Side-chain replacements in a nanobody directed at a methyltransferase

The target is a methyltransferase, or possibly one domain of it, with the sequence: MKGCFNDLLIRIQLKTRYRTIDKIFSHLTSEEKITFISLARSSEGMFVEIGSYLGSSSCFIAEGIQQSEKKSHLFCIDTWQNDAMSEGNKDTYKEFLNNTREYKNIISPLRGWSYDVAENFDKKVDFIFIDGDHSYEGVKKDVDLWIPKLNPGALVVMHDIGWAEGVQRVVMEDIAPMAKCEGRLPNLYWARI

The site considered here spans strands, helices and connecting loops. The binder is a 118-residue nanobody, which starts as: QVQLVETGGGLVQPGGSLKLSCAASGSLSDIDYLGWYRQAPGKQRELVATMLNGLRIFSEDSVKGRFTISRDNAKNTVYLQMNSLKPEDTAVYYCNALDTEDTLENYWGQGTQVTVSS

Co-folded model of the target and the binder:
């Protein structure tokens, strides 16, 4: 019931209000895209995204930041090299910059591995979206490096919980036990810590 | 509030060098994220080099070993040293700075033209 009516409203918003950023290729569902706007709008300060790919989630997070009218900034961390194996697109970094150009005053890229960036990132974080390597070892490493950088009340967002056993394990063992409140969609989890 | 002004662009032959400067009107001491971008005619703007917390964390593959980002806080200036220049480096170069300590303000310069031509 909520799904049927809510899905129609979401699809209308994406095809009208968010038409430009909805065209960015992604694996996100329509509900996940709108949820990123809401989660970002409810937060303020330093935002970090690990695994930006072509910038779809980056743009929906940045849209939420813009709607909040609060002072916030999003750092996007990716090598942008893993898409060199996809058909025909050898420069996912240039595509990311083009797709996110509307938000150039909110988004700053940090090109590199998340663990190298973490070593040199000494600011506290209020919102983190972890969507890099979905293996247990990769997700666990990101969590171990980045969670200690979070301010009290920060939001942690995790993708691929619907299928990636490594992500499921890290959420269950490391994130959920510290959550003050949490929410989820079939493939998206978030917790305020 | 910080204003950024790029200088040092110009016409240079292939194999030559240029040093771009980006002068800031305010203190750069609170600015931990610094970047140089470029945009060639009809092309998308692309990131060339990034410095975070005084460390060089990124250089575009096509400029690796040839371009070096640096800063001088005493002069409130960011630099891009460009060596072994090639025609494909022809672009408008923009400097970018983000205040990560206080305001979370993101600043852009107006750009300086670099032309590499024989």
């Amino acid at each position: 019931m909520k799904g049927c009516f809510n899905d129609l409203l979401i699809r209308i918003q994406l095809k009208t209000r968010y038409r430009t950023i909805d065209k960015i290729f992604s694996h996100l569902t329509s509900e996940e895209k709108i949820t990123f706007i809401s989660l970002a709008r409810s937060s303020e300060g330093m935002f970090v995204e690990i695994g930006s790919y072509l910038g779809s989630s980056s743009c929906f997070i940045a849209e939420g930041i813009q709607q909040s009218e609060k002072k916030s900034h999003l750092f996007c961390i990716d090598t942008w090299q893993n898409d060199a194996m996809s058909e025909g697109n050898k420069d996912t970094y240039k595509e990311f910059l083009n797709n996110t150009r509307e938000y150039k005053n909110i988004i700053s890229p940090l090109r590199g591995w998340s663990y190298d960036v973490a070593e040199n990132f000494d600011k506290k974080v209020d919102f983190i979206f972890i969507d890099g390597d979905h293996s247990y070892e990769g997700v666990k490493k990101d969590v171990d490096l980045w969670i200690p950088k979070l301010n009290p009340g920060a939001l942690v967002v995790m993708h691929d919980i619907g299928w990636a056993e490594g992500v499921q394990r890290v959420v269950m063992e490391d994130i959920a036990p510290m959550a003050k409140c949490e929410g989820r969609l079939p493939n998206l989890y978030w917790a305020r810590i | 509030q910080v204003q950024l002004v790029e200088t040092g662009g110009g016409l240079v032959q292939p194999g030559g060098s240029l040093k771009l400067s980006c002068a800031a009107s305010g203190s750069l001491s609170d600015i931990d994220y610094l970047g140089w971008y470029r945009q060639a005619p009809g092309k998308q703007r692309e990131l060339v080099a990034t410095m975070l917390n005084g460390l060089r964390i990124f250089s575009e593959d096509s400029v690796k070993g040839r371009f070096t980002i640096s800063r001088d806080n005493a002069k409130n200036t960011v630099y891009l040293q460009m060596n072994s220049l090639k025609p494909e480096d022809t672009a408008v170069y923009y400097c970018n700075a983000l205040d990560t300590e206080d305001t979370l303000e993101n600043y852009w310069g107006q750009g300086t033209q670099v032309t590499v031509s024989s």

Residues are numbered sequentially along each chain. All structures and effects on binding are a model's computed estimates, not measurements.

If the binder takes on threonine in place of Leu55, in CDR2, its engagement with the target will likely be greatly enhanced. The starting design cannot be placed reliably, whereas Thr55 rests against target Asn120 and hydrogen-bonds to it. A small hydroxyl-bearing side chain plausibly suits this amide better than leucine. This design becomes the current lead.

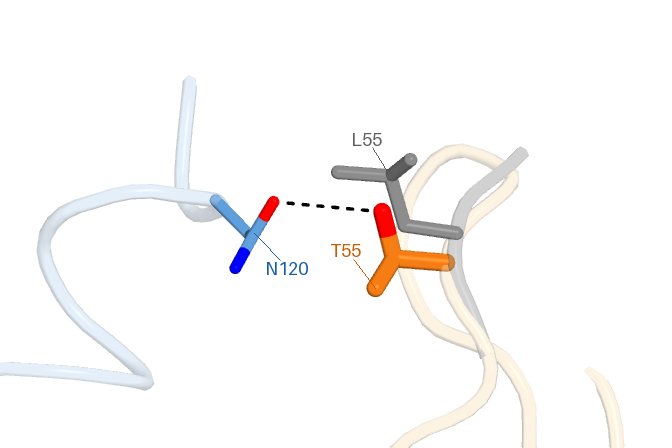
Threonine (orange) in place of Leu55 (gray), with target Asn120 (blue). Here and below, any dashes link polar atoms that lie close in one sampled model; the text goes by what most predictions agree on, which may be fewer bonds.

Glutamine in place of Tyr33 (CDR1) with isoleucine in place of Asn53 (CDR2) is predicted to reduce affinity sharply. In the current lead, Tyr33 lies against target Phe75, Ser108 and Leu110, and Asn53 hydrogen-bonds to target Asp122. The variant has no dependable pose, and either loss could be responsible.

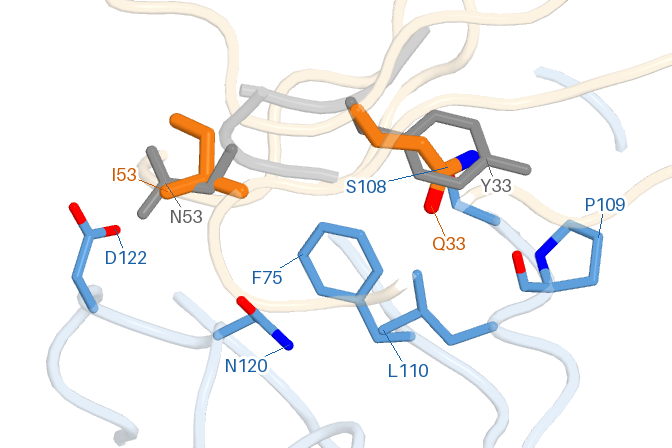
Glutamine and isoleucine in place of Tyr33 and Asn53, with target Phe75, Leu110 and Asp122.

With leucine in place of Tyr33, predicted binding stays about where it was. Leucine keeps the packing against target Phe75 and Leu110 but gives up Ser108 and a hydrogen bond to the Pro109 backbone, suggesting that hydrophobic contact matters most here. The current lead retains tyrosine.

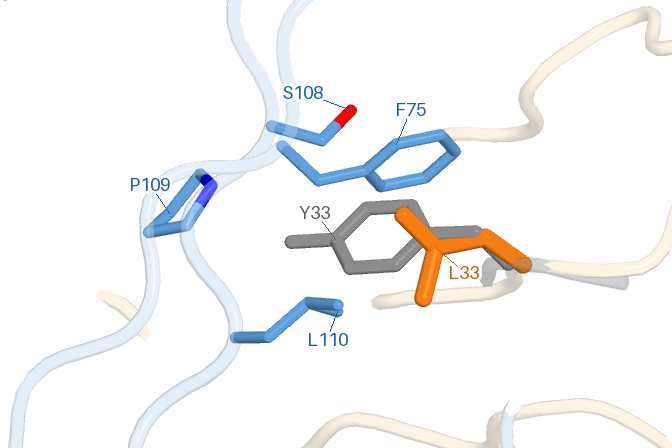
Leucine in place of Tyr33, with target Phe75, Ser108, Pro109 and Leu110.

Histidine in place of Glu105 with aspartate in place of Asn106, both in CDR3, produces much looser modelled binding. Glu105 has no steady partner in the current lead, but Asn106 hydrogen-bonds to target Ser108 and the backbone of Lys104 and Ile107. Aspartate lacks the amide's donor group, which may explain why no reliable pose emerges, although histidine could contribute.

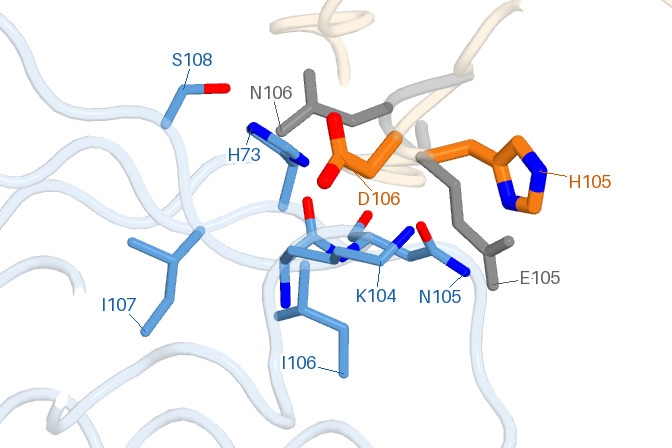
Histidine and aspartate in place of Glu105 and Asn106, with target His73, Lys104 and Ser108.

There is reason to expect that alanine in place of Asp32 (CDR1) with asparagine in place of Leu98 (CDR3) makes binding stronger. Alanine forfeits a salt bridge to target Lys123 but removes a like charge beside Asp122. Asn98 keeps the packing against target His73 and Phe75 and adds a hydrogen bond to His73. Either change may help, and both are carried forward.

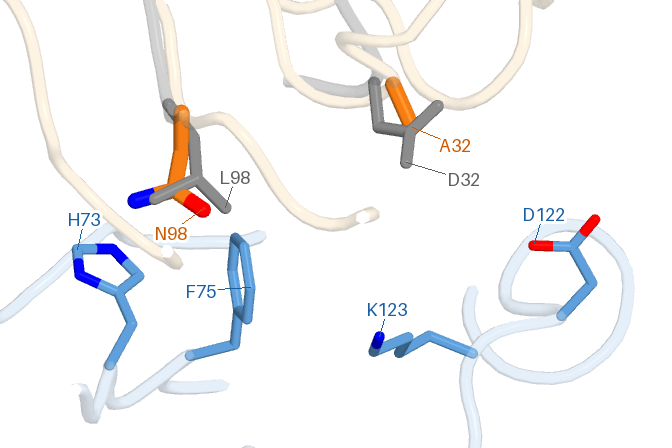
Alanine and asparagine in place of Asp32 and Leu98, with target His73, Phe75, Asp122 and Lys123.

The variant with phenylalanine in place of Leu52 (CDR2) and arginine in place of Asn98 is predicted to bind far more weakly. Leu52 fits against target Leu110, Asn120 and Phe121, and Asn98 against target His73 and Phe75. The bulkier replacements may crowd these patches, as the model finds no convincing arrangement.

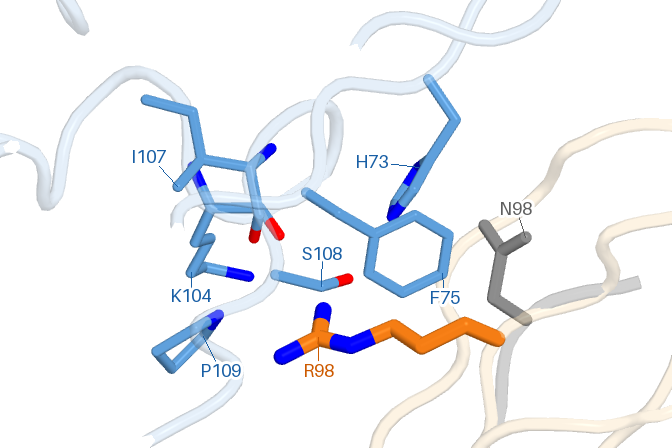
Arginine in place of Asn98, with target His73 and Phe75.

If the binder takes on leucine in place of each of Ala32, Ile57 and Asn98, its modelled engagement is enhanced. Leu32 reaches target Phe75, Phe121 and Lys123, where alanine has no steady contact. In CDR2, Leu57 settles against target Leu110 and Val117, where isoleucine only grazes the surface. Leu98 keeps its packing but loses the hydrogen bond. Broader hydrophobic coverage probably underlies the gain, and all three enter the current lead.

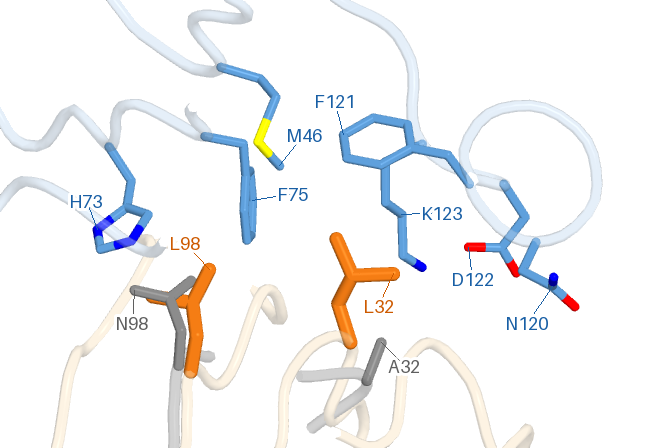
Leucine in place of Ala32 and Asn98, with target His73, Phe75, Phe121 and Lys123.

Glycine in place of both Tyr33 and Asn106, with tyrosine in place of Leu98, is predicted to reduce affinity greatly. The glycines remove side chains that meet target Phe75, Leu110 and His73, while tyrosine adds bulk beside His73 and Phe75. Any of these could account for the lack of a settled pose.

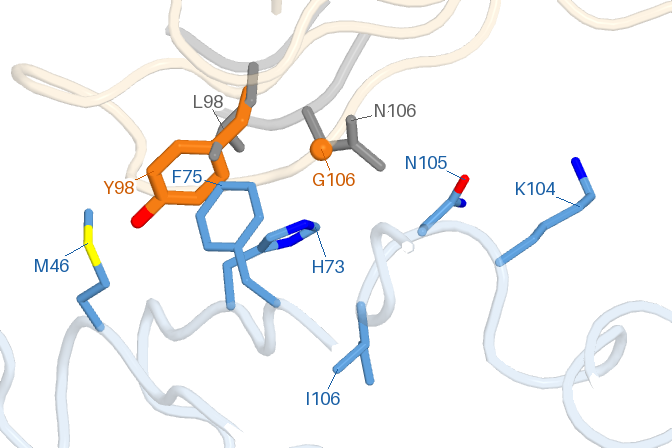
Tyrosine and glycine in place of Leu98 and Asn106, with target His73, Phe75 and Lys104.

With glutamine in place of Leu104, in CDR3, predicted binding gets worse. Leucine lies against target Gly45 and Ser72, whereas glutamine only brushes Lys71 and Ser72. These target loops appear to prefer a nonpolar partner to a flexible amide.

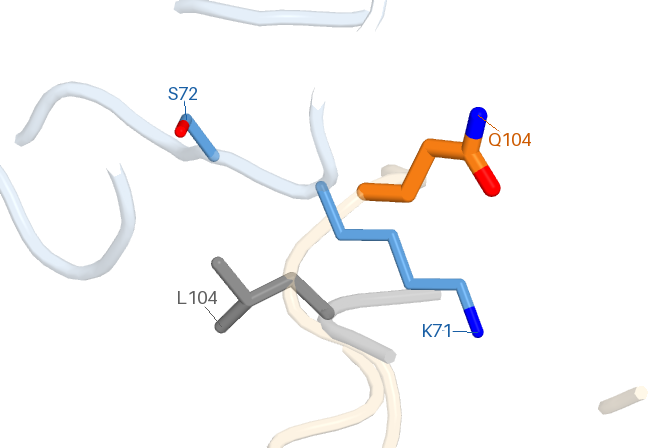
Glutamine in place of Leu104, with target Lys71 and Ser72.

Glutamate in place of Leu98 produces much looser computed binding, and the binder's placement becomes uncertain. Leucine and asparagine both fit against target His73 and Phe75, so polarity itself seems tolerable. The likelier cost is burying a longer, charged side chain there.

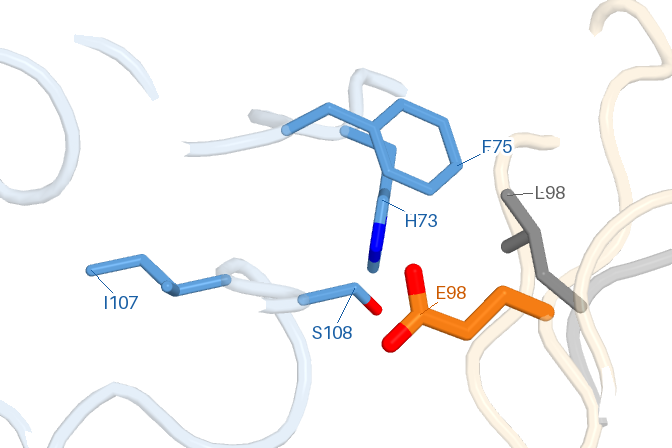
Glutamate in place of Leu98, with target His73 and Phe75.

There is reason to expect that asparagine in place of Leu32 with leucine in place of Tyr33 makes binding much weaker. Asn32 loses target Phe75 and Phe121 and merely skims Asp122 and Lys123, while Leu33 still meets target Phe75 and Leu110. Since Leu33 alone is neutral in an earlier background, suspicion falls mainly on Asn32.

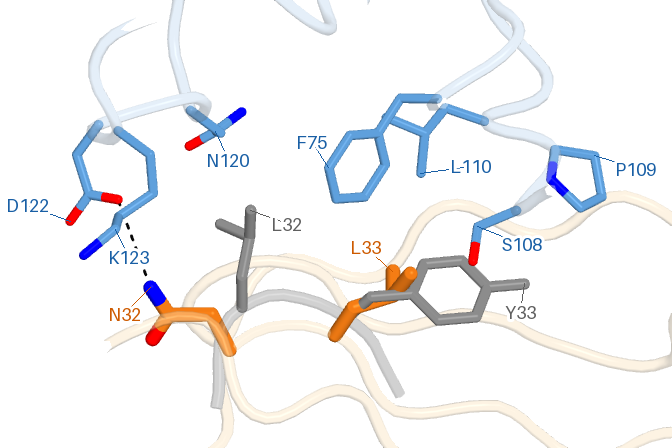
Asparagine and leucine in place of Leu32 and Tyr33, with target Phe75, Leu110, Asp122 and Lys123.

The variant with aspartate in place of Leu52 is expected to bind far more weakly. Leucine covers target Leu110, Val117 and Asn120, and this largely nonpolar patch presumably offers a carboxylate little in exchange for its lost water. No trustworthy pose remains.

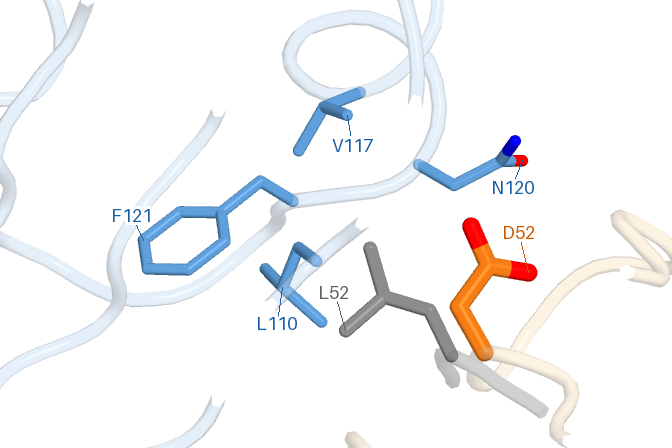
Aspartate in place of Leu52, with target Leu110, Val117, Asn120 and Phe121.

If the binder takes on phenylalanine in place of Tyr33 and proline in place of Thr100 (CDR3), its predicted engagement is severely impaired. Phe33 keeps tyrosine's packing partners, and position 100 stays at the margin near target Lys123, so the contacts do not explain the result. Proline might distort the loop, but it is not tested alone.

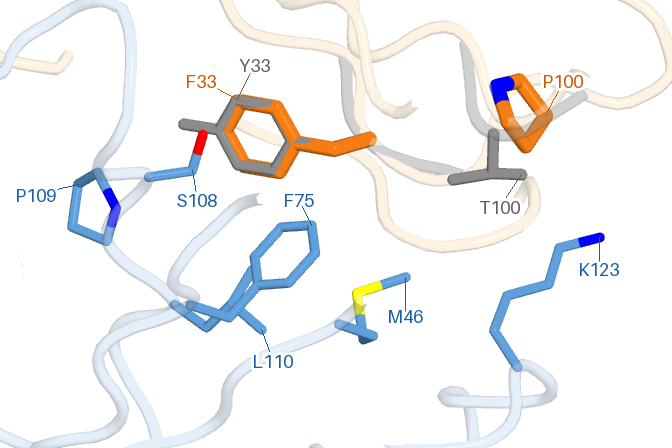
Phenylalanine and proline in place of Tyr33 and Thr100, with target Met46, Phe75, Leu110 and Lys123.

Tyrosine in place of Leu32 with serine in place of Thr103 (CDR3) is predicted to roughly preserve affinity. Tyr32 keeps target Phe121 and Lys123 and exchanges Phe75 for hydrogen bonding to Asp122, apparently an even trade. Either residue at binder position 103 only grazes target Lys71. The current lead is unchanged.

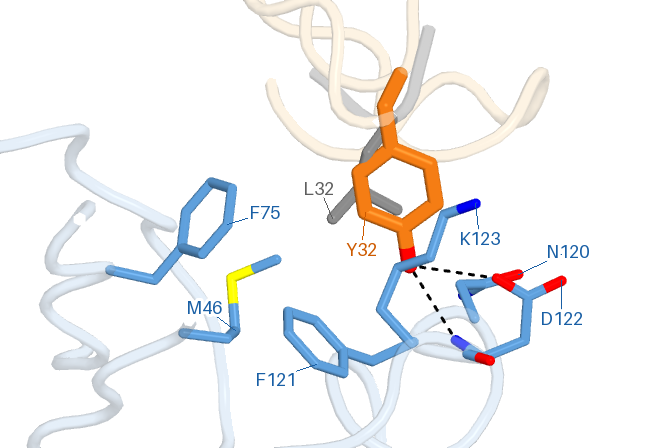
Tyrosine in place of Leu32, with target Phe75, Phe121, Asp122 and Lys123.

With glycine in place of Asn53 and isoleucine in place of Asn106, modelled binding gets much worse. Gly53 loses the hydrogen bond to target Asp122. Ile106 still lies against target His73 and Asn105 but loses the bond to the Lys104 backbone. New salt bridges elsewhere do not appear to make up for the missing amides.

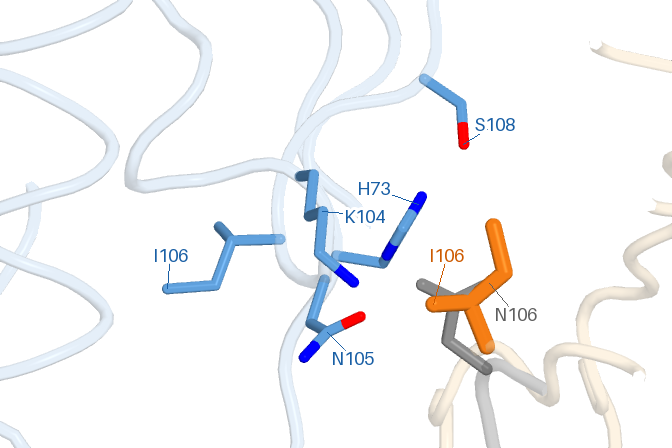
Isoleucine in place of Asn106, with target His73, Lys104 and Asn105.

Proline in place of Leu52, glutamine in place of Thr55 and serine in place of Asn106 together produce far looser predicted binding. They alter the residues that meet target Leu110, Asn120 and the Lys104 backbone, respectively. With no well-defined pose, their separate effects cannot be distinguished.

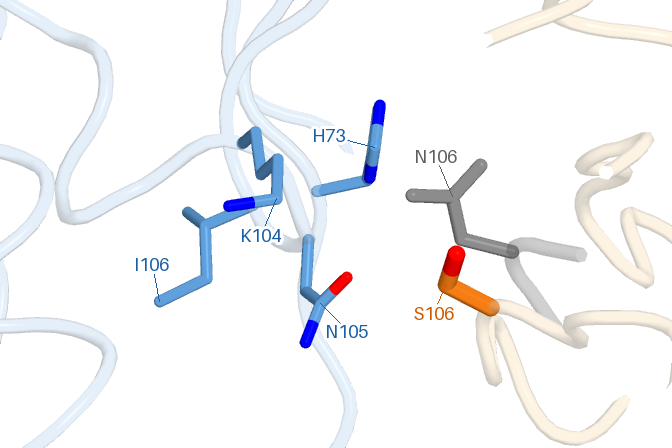
Serine in place of Asn106, with target His73, Lys104 and Asn105.

There is reason to expect that aspartate in place of Glu101 with serine in place of Thr103, both in CDR3, makes binding stronger. Position 101 has no steady contact before or after, and Ser103 loses a faint one with target Lys71. Elsewhere, binder Leu52 gains target Phe121 and binder Leu104 gains target His73, so the effect may be indirect. Both replacements are kept.

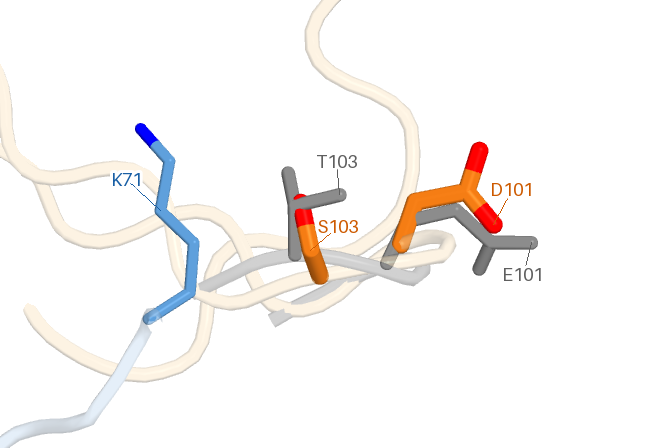
Aspartate and serine in place of Glu101 and Thr103, with target Lys71.

This last design is the best overall, with a confidently modelled interface and far better predicted binding than the start. It carries Leu32, Thr55, Leu57, Asp101 and Ser103, and reads: QVQLVETGGGLVQPGGSLKLSCAASGSLSDILYLGWYRQAPGKQRELVATMLNGTRLFSEDSVKGRFTISRDNAKNTVYLQMNSLKPEDTAVYYCNALDTDDSLENYWGQGTQVTVSS

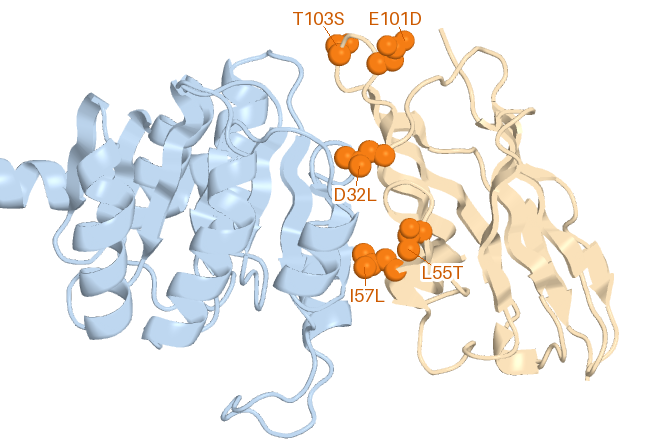
The final complex, with the target pale blue, the binder pale orange and side chains that differ from the start as orange spheres.

The predictions favor a binder that covers the target's Phe75, Leu110, Val117 and Phe121 with hydrophobic side chains. Leucine serves at binder positions 52, 57 and 98, and leucine or tyrosine at 32 and 33, while Leu104 covers the neighboring target loops. Around this core they favor compact, neutral hydrogen-bonding residues: Thr55 for target Asn120, Asn53 for target Asp122, and Asn106 for the backbone of target Lys104. The clearest things to avoid are negative charge at binder positions 52 and 98, glutamine at 104 and leucine at 55. Designs with several replacements also caution, less specifically, against asparagine at 32, proline at 100 and giving up Asn53 or Asn106.